Student: What surface does this antibody Fv cover on its target, the DUF5659 domain-containing protein from Katanobacteria?
Target sequence: MRDTNKKYETQNLNLAGALHTKGCTLIDFTKNPDSKITFIFDHYVDCKEYEKQWLLNTLEVKAFEYSQSLKLMKGVLYGDR
Starting design: VH: EVQLVESGGGLVQPGGSLRLSCAASEFTVSDYIMSWVRQAPGKGLEWVSVIFKSGATLYADSVKGRFTISRDSSKNTLYLQMNSLRAEDTAVYYCARGTYSRSFDYWGQGTLVTVSS VL: DIQMTQPPSPLFASVGDRVTITCRASQSINKNLAWYQQKPGKAPKLLIYKASTLQSGVPSRFSGSGSETEFTLTISSLQPDDFATYYCQQGYSLKLTFGQGTKVEIK

Tutor: It covers a strand around I27, D28 and F29, neighbouring helices bearing H20 and L72, and nearby loops. All structures and binding changes here are computed predictions, not measurements. Binder residues carry VH or VL, numbered sequentially along each chain; unlabelled residues are the target's. The template is the best design so far.

Student: VH A56, in CDR-H2, rests against F29. How's binding affected by VH A56N?

Tutor: Positively, the model predicts, so this becomes the template. Asparagine keeps that contact and hydrogen-bonds to the F29 backbone. Its amide probably satisfies a polar group that alanine's methyl cannot.

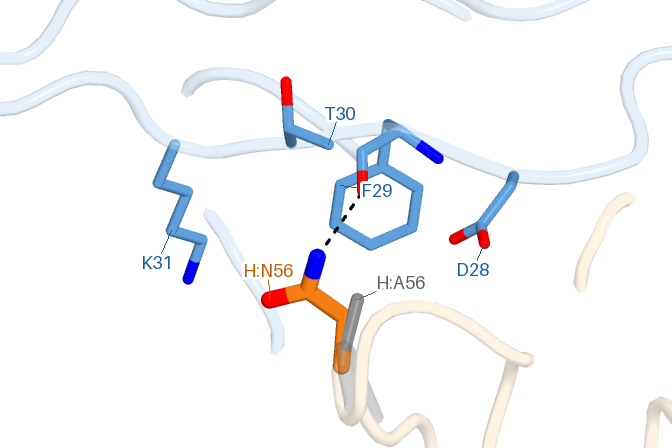
VH A56N near D28 and F29, with the old side chain gray, the new one orange and target residues blue. These views use one predicted model apiece and draw its polar contacts as dashes; the description keeps to bonds found in a majority of the models.

Student: VH F52 lies against I27, D28 and F29, while VL Y92, in CDR-L3, hydrogen-bonds to H20 and S69. What do VH F52L and VL Y92H together do?

Tutor: They strengthen predicted binding, and both carry forward. Leucine gives up I27, histidine keeps H20 but loses S69, and VL L94 now reaches I27 and F29. Smaller side chains may let the loops settle better, but neither change can take sole credit.

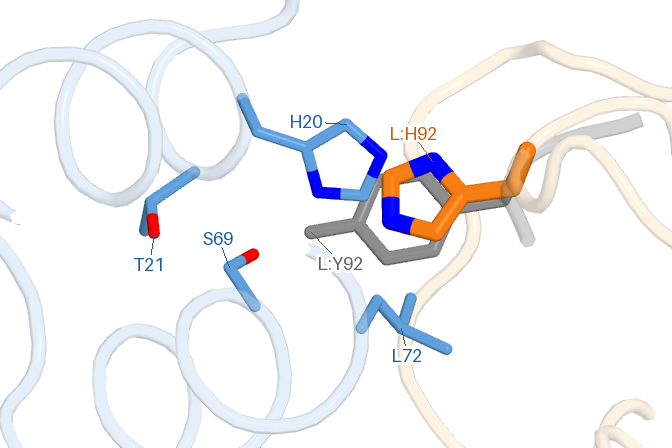
VL Y92H beside H20 and S69.

Student: VH Y100, in CDR-H3, touches K7 and I27. True or false: VH Y100L weakens binding.

Tutor: False; predicted binding barely shifts, and the template stays. Leucine keeps I27 and drops K7, suggesting the ring adds little.

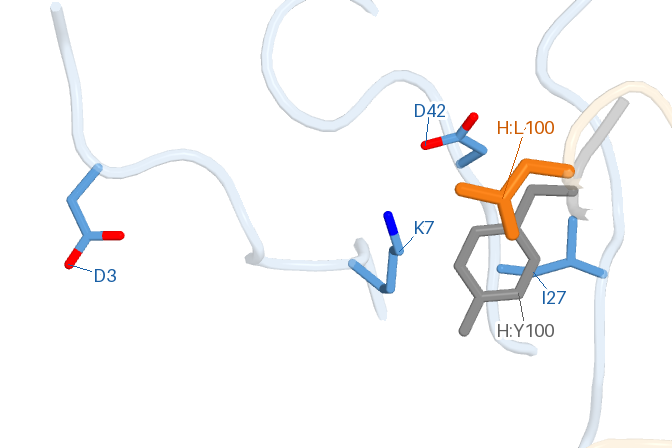
VH Y100L near K7 and I27.

Student: VL L94 sits against L26, I27 and F29. How does VL L94M affect binding?

Tutor: Negatively, in the prediction. Methionine keeps those neighbours and adds D28, but VL N30 loses G23 and VL N32 loses its hydrogen bond to T25. The longer side chain may nudge VL out of place.

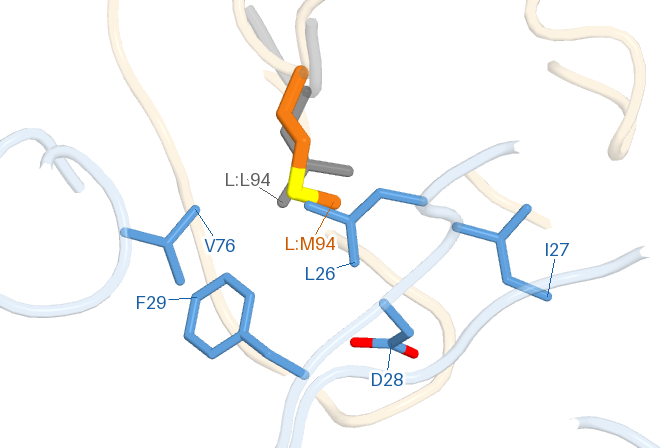
VL L94M beside L26, I27 and F29.

Student: What does VL L94Y, at the same site, do?

Tutor: It greatly weakens predicted binding. Tyrosine lies against L72 and V76 instead, the antibody shifts, and VH K53 and VH S54 lose hydrogen bonds to the strand. The ring seems too bulky for leucine's place.

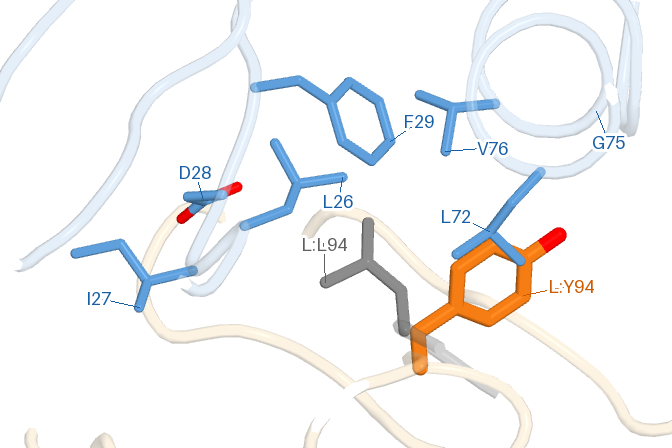
VL L94Y among L26, F29, L72 and V76.

Student: VL K50, in CDR-L2, now hydrogen-bonds to T25. True or false: VL K50Y weakens binding.

Tutor: False; computed binding is about the same, so lysine stays. Tyrosine leans on H43, perhaps offsetting the lost bond.

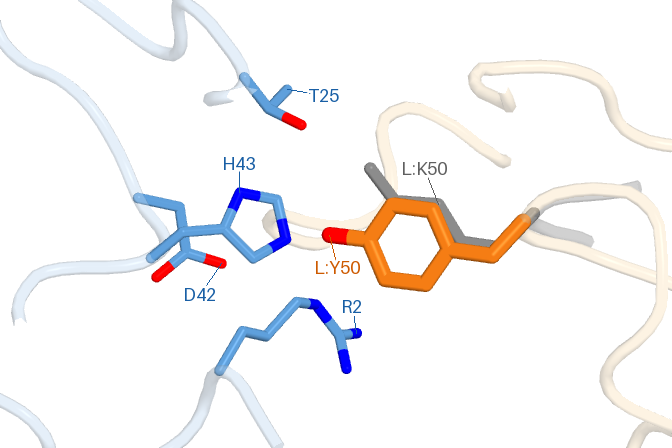
VL K50Y near T25 and H43.

Student: The backbone of VH K53 hydrogen-bonds to D28. How's binding affected by VH K53H?

Tutor: It isn't, really, in the model, and the template stands. Histidine keeps the bond, which needs no particular side chain.

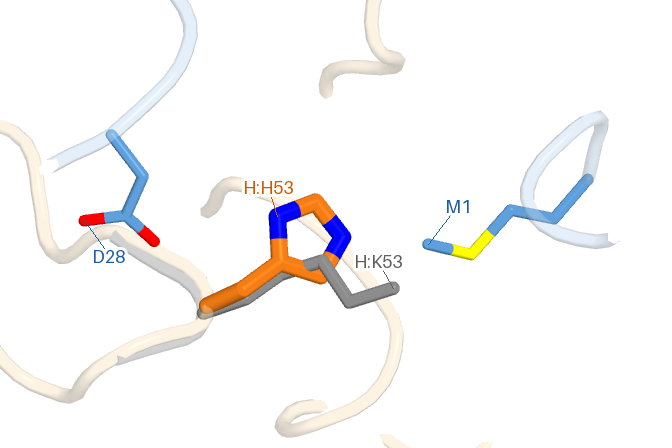
VH K53H near D28.

Student: VH L58 touches R81, and VH Y100 still meets K7 and I27. What do VH L58I and VH Y100W do?

Tutor: They weaken predicted binding sharply. Isoleucine only grazes F29, tryptophan moves to D3, D42 and H43, and VL L94 loses I27. Pulling away from I27 may be costly, though either change could be responsible.

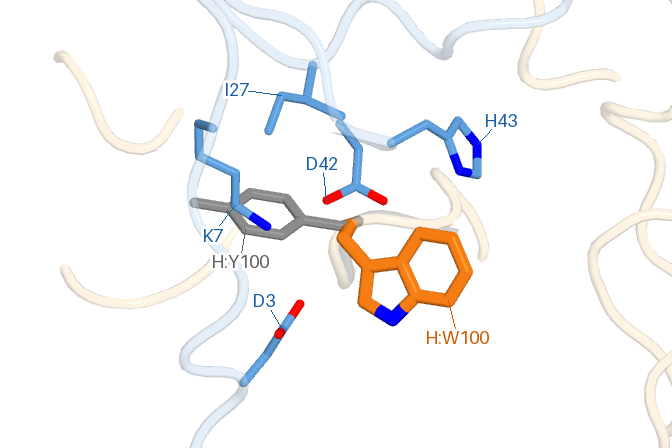
VH Y100W among D3, K7, I27, D42 and H43.

Student: VH L52 covers D28 and F29, and VL S28, in CDR-L1, touches E65. True or false: VH L52G with VL S28V weakens binding.

Tutor: True, the prediction is far worse, with no reliable bound arrangement. Glycine plausibly leaves a gap over the strand and loosens the loop, but valine's share is unknown.

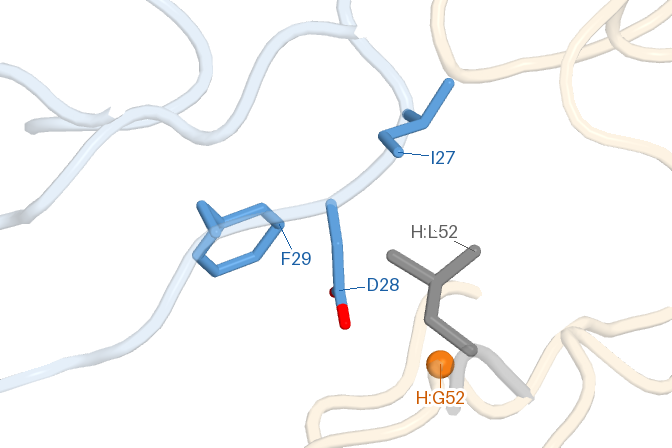
VH L52G beside D28 and F29.

Student: VH R102 touches T25, and VL H92 engages H20. How do VH R102P and VL H92Y affect binding?

Tutor: Very negatively, as modelled. Tyrosine regains the S69 hydrogen bond and adds L72, while proline makes no lasting contact. Proline may distort CDR-H3, but the pair cannot be separated.

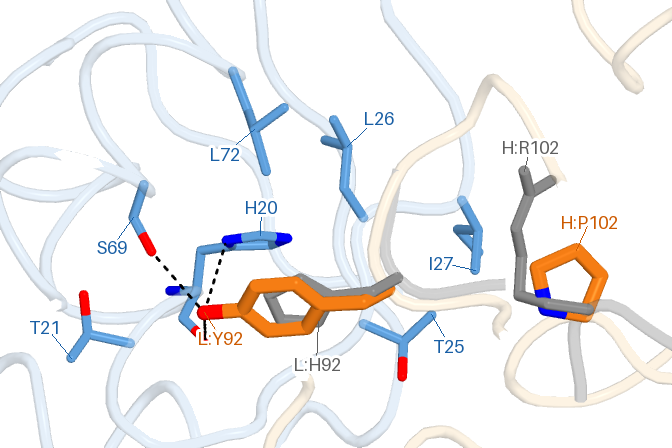
VL H92Y and VH R102P near H20, T25 and S69.

Student: With VH L52 on D28 and F29 and VH R102 on T25, what do VH L52E and VH R102S do?

Tutor: They weaken predicted binding greatly, and the antibody cannot be placed with confidence. Glutamate could repel D28, and serine lacks arginine's reach; either might matter.

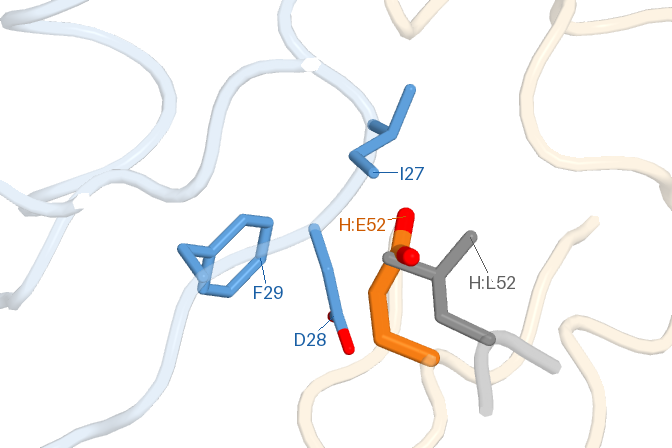
VH L52E beside D28 and F29.

Student: Back to VH Y100, against K7 and I27. True or false: VH Y100D weakens binding.

Tutor: False, predicted binding strengthens, making this the template. Aspartate forms a salt bridge with K7 and still touches I27, which VH R102 now reaches too. The charge pairing, unavailable to tyrosine or leucine, apparently outweighs repulsion from nearby D42.

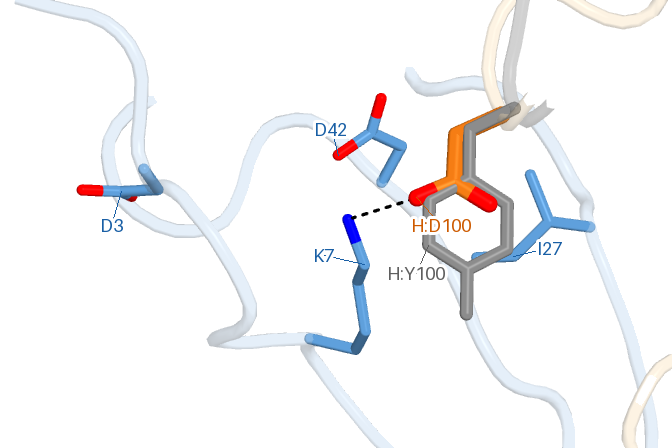
VH Y100D near K7, I27 and D42.

Student: VL L94 still meets L26, I27 and F29. How's binding affected by VL L94I?

Tutor: Negatively, by prediction. Isoleucine trades I27 for V76. It matches leucine in size, so branching closer to the backbone probably spoils the fit.

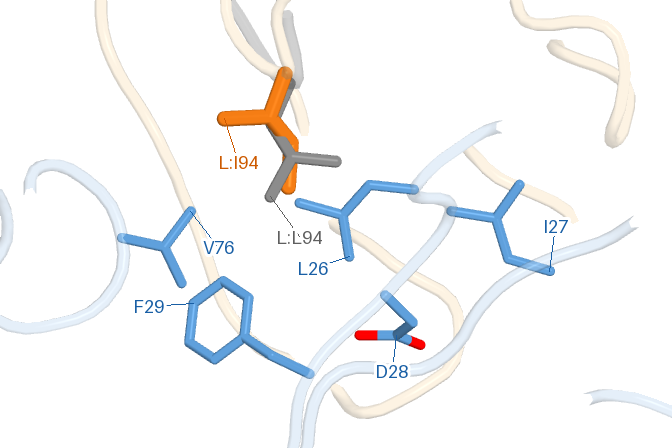
VL L94I among L26, I27, F29 and V76.

Student: VH N56 touches F29 and hydrogen-bonds to its backbone. What does VH N56F do?

Tutor: It weakens computed binding substantially. The ring touches F29 but cannot make that bond, and both VH R102 and VL L94 lose I27. As with alanine, nonpolar contact alone seems to offer less.

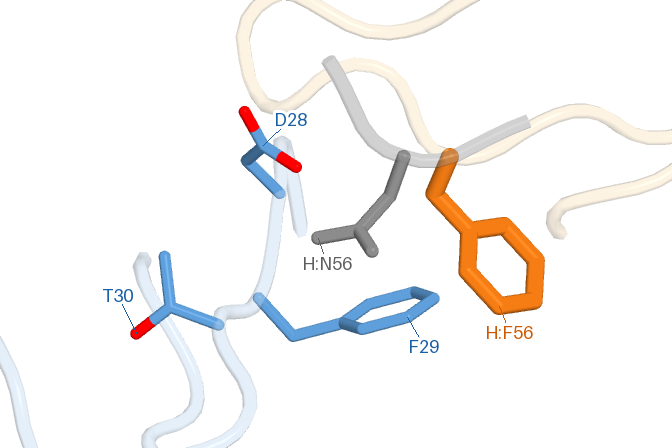
VH N56F beside F29.

Student: True or false: VL L94V, shortening the side chain on L26, I27 and F29, weakens binding.

Tutor: True, by a large predicted margin. Valine touches L26 and L72 but misses I27 and F29, and VH S54 loses its bond to F29. It is probably too short to span the patch.

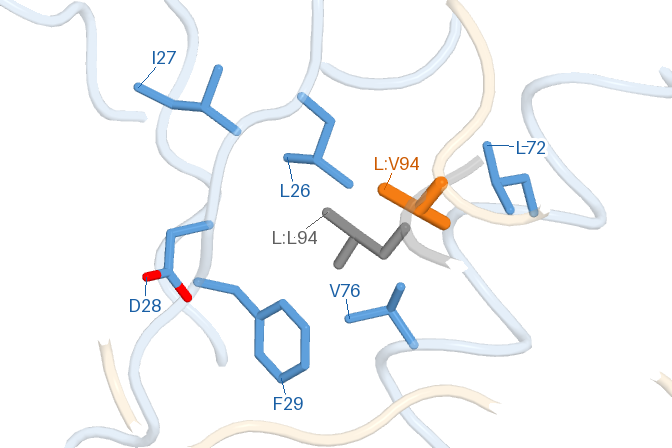
VL L94V among L26, I27, F29 and L72.

Student: VH L58 touches R81, and VL K95 just brushes D80 and R81. How do VH L58F and VL K95R affect binding?

Tutor: Very negatively, the model says. Phenylalanine moves onto F29, and arginine finds no stable partner. VH L52 loses F29, while VH K53 and VH S54 lose hydrogen bonds to the strand. The ring may crowd CDR-H2, though its effect isn't isolated.

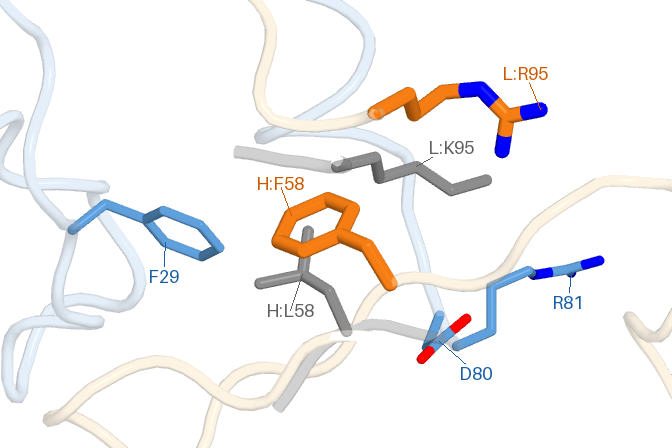
VH L58F and VL K95R near F29, D80 and R81.

Student: VL S93 rests on L72. What does VL S93L do?

Tutor: It weakens predicted binding. Leucine still touches L72, but neighbouring VL L94 loses I27, so the added bulk may displace CDR-L3.

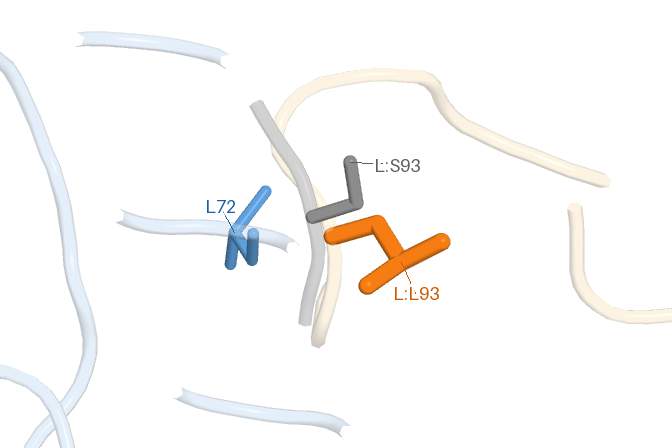
VL S93L beside L72.

Student: Which design comes out best overall?

Tutor: The template carrying VH F52L, VH A56N, VH Y100D and VL Y92H. Its predicted binding is far better than the starting design's, and its interface is modelled with confidence.
Final design: VH: EVQLVESGGGLVQPGGSLRLSCAASEFTVSDYIMSWVRQAPGKGLEWVSVILKSGNTLYADSVKGRFTISRDSSKNTLYLQMNSLRAEDTAVYYCARGTDSRSFDYWGQGTLVTVSS VL: DIQMTQPPSPLFASVGDRVTITCRASQSINKNLAWYQQKPGKAPKLLIYKASTLQSGVPSRFSGSGSETEFTLTISSLQPDDFATYYCQQGHSLKLTFGQGTKVEIK

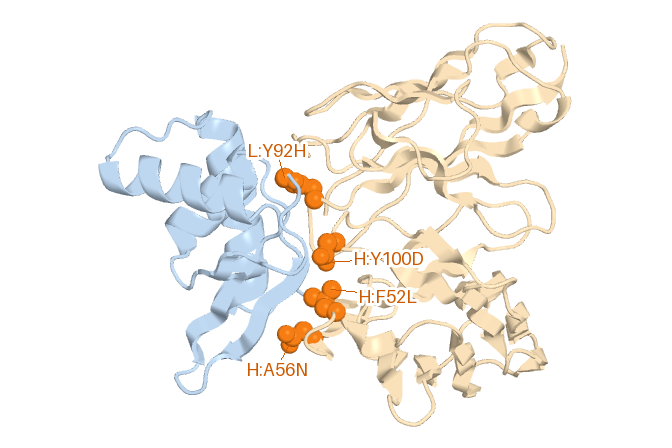
The final complex, with the target pale blue, the binder pale orange and side chains that differ from the start as orange spheres.

Student: So what does this target want from a binder?

Tutor: The predictions favor a close fit to the stretch from L26 to F29, with hydrogen bonds along its edge. VL L94 suits the hydrophobic patch better than any longer, shorter, aromatic or differently branched replacement tried. VH S54 and the amide of VH N56 supply hydrogen bonds, an acidic VH D100 pairs with K7, and a small VL S93 fits beside L72.

They also favor VH L52 over the strand, VL H92 at H20 and VH R102 on T25 and I27, though that evidence comes from paired changes. VH K53 and VL K50 each tolerate the replacement tried. Avoid extra bulk at VL 93, VL 94 and VH 56, and be wary of changes that loosen the hold on I27 or the F29 backbone, even when they add contacts elsewhere.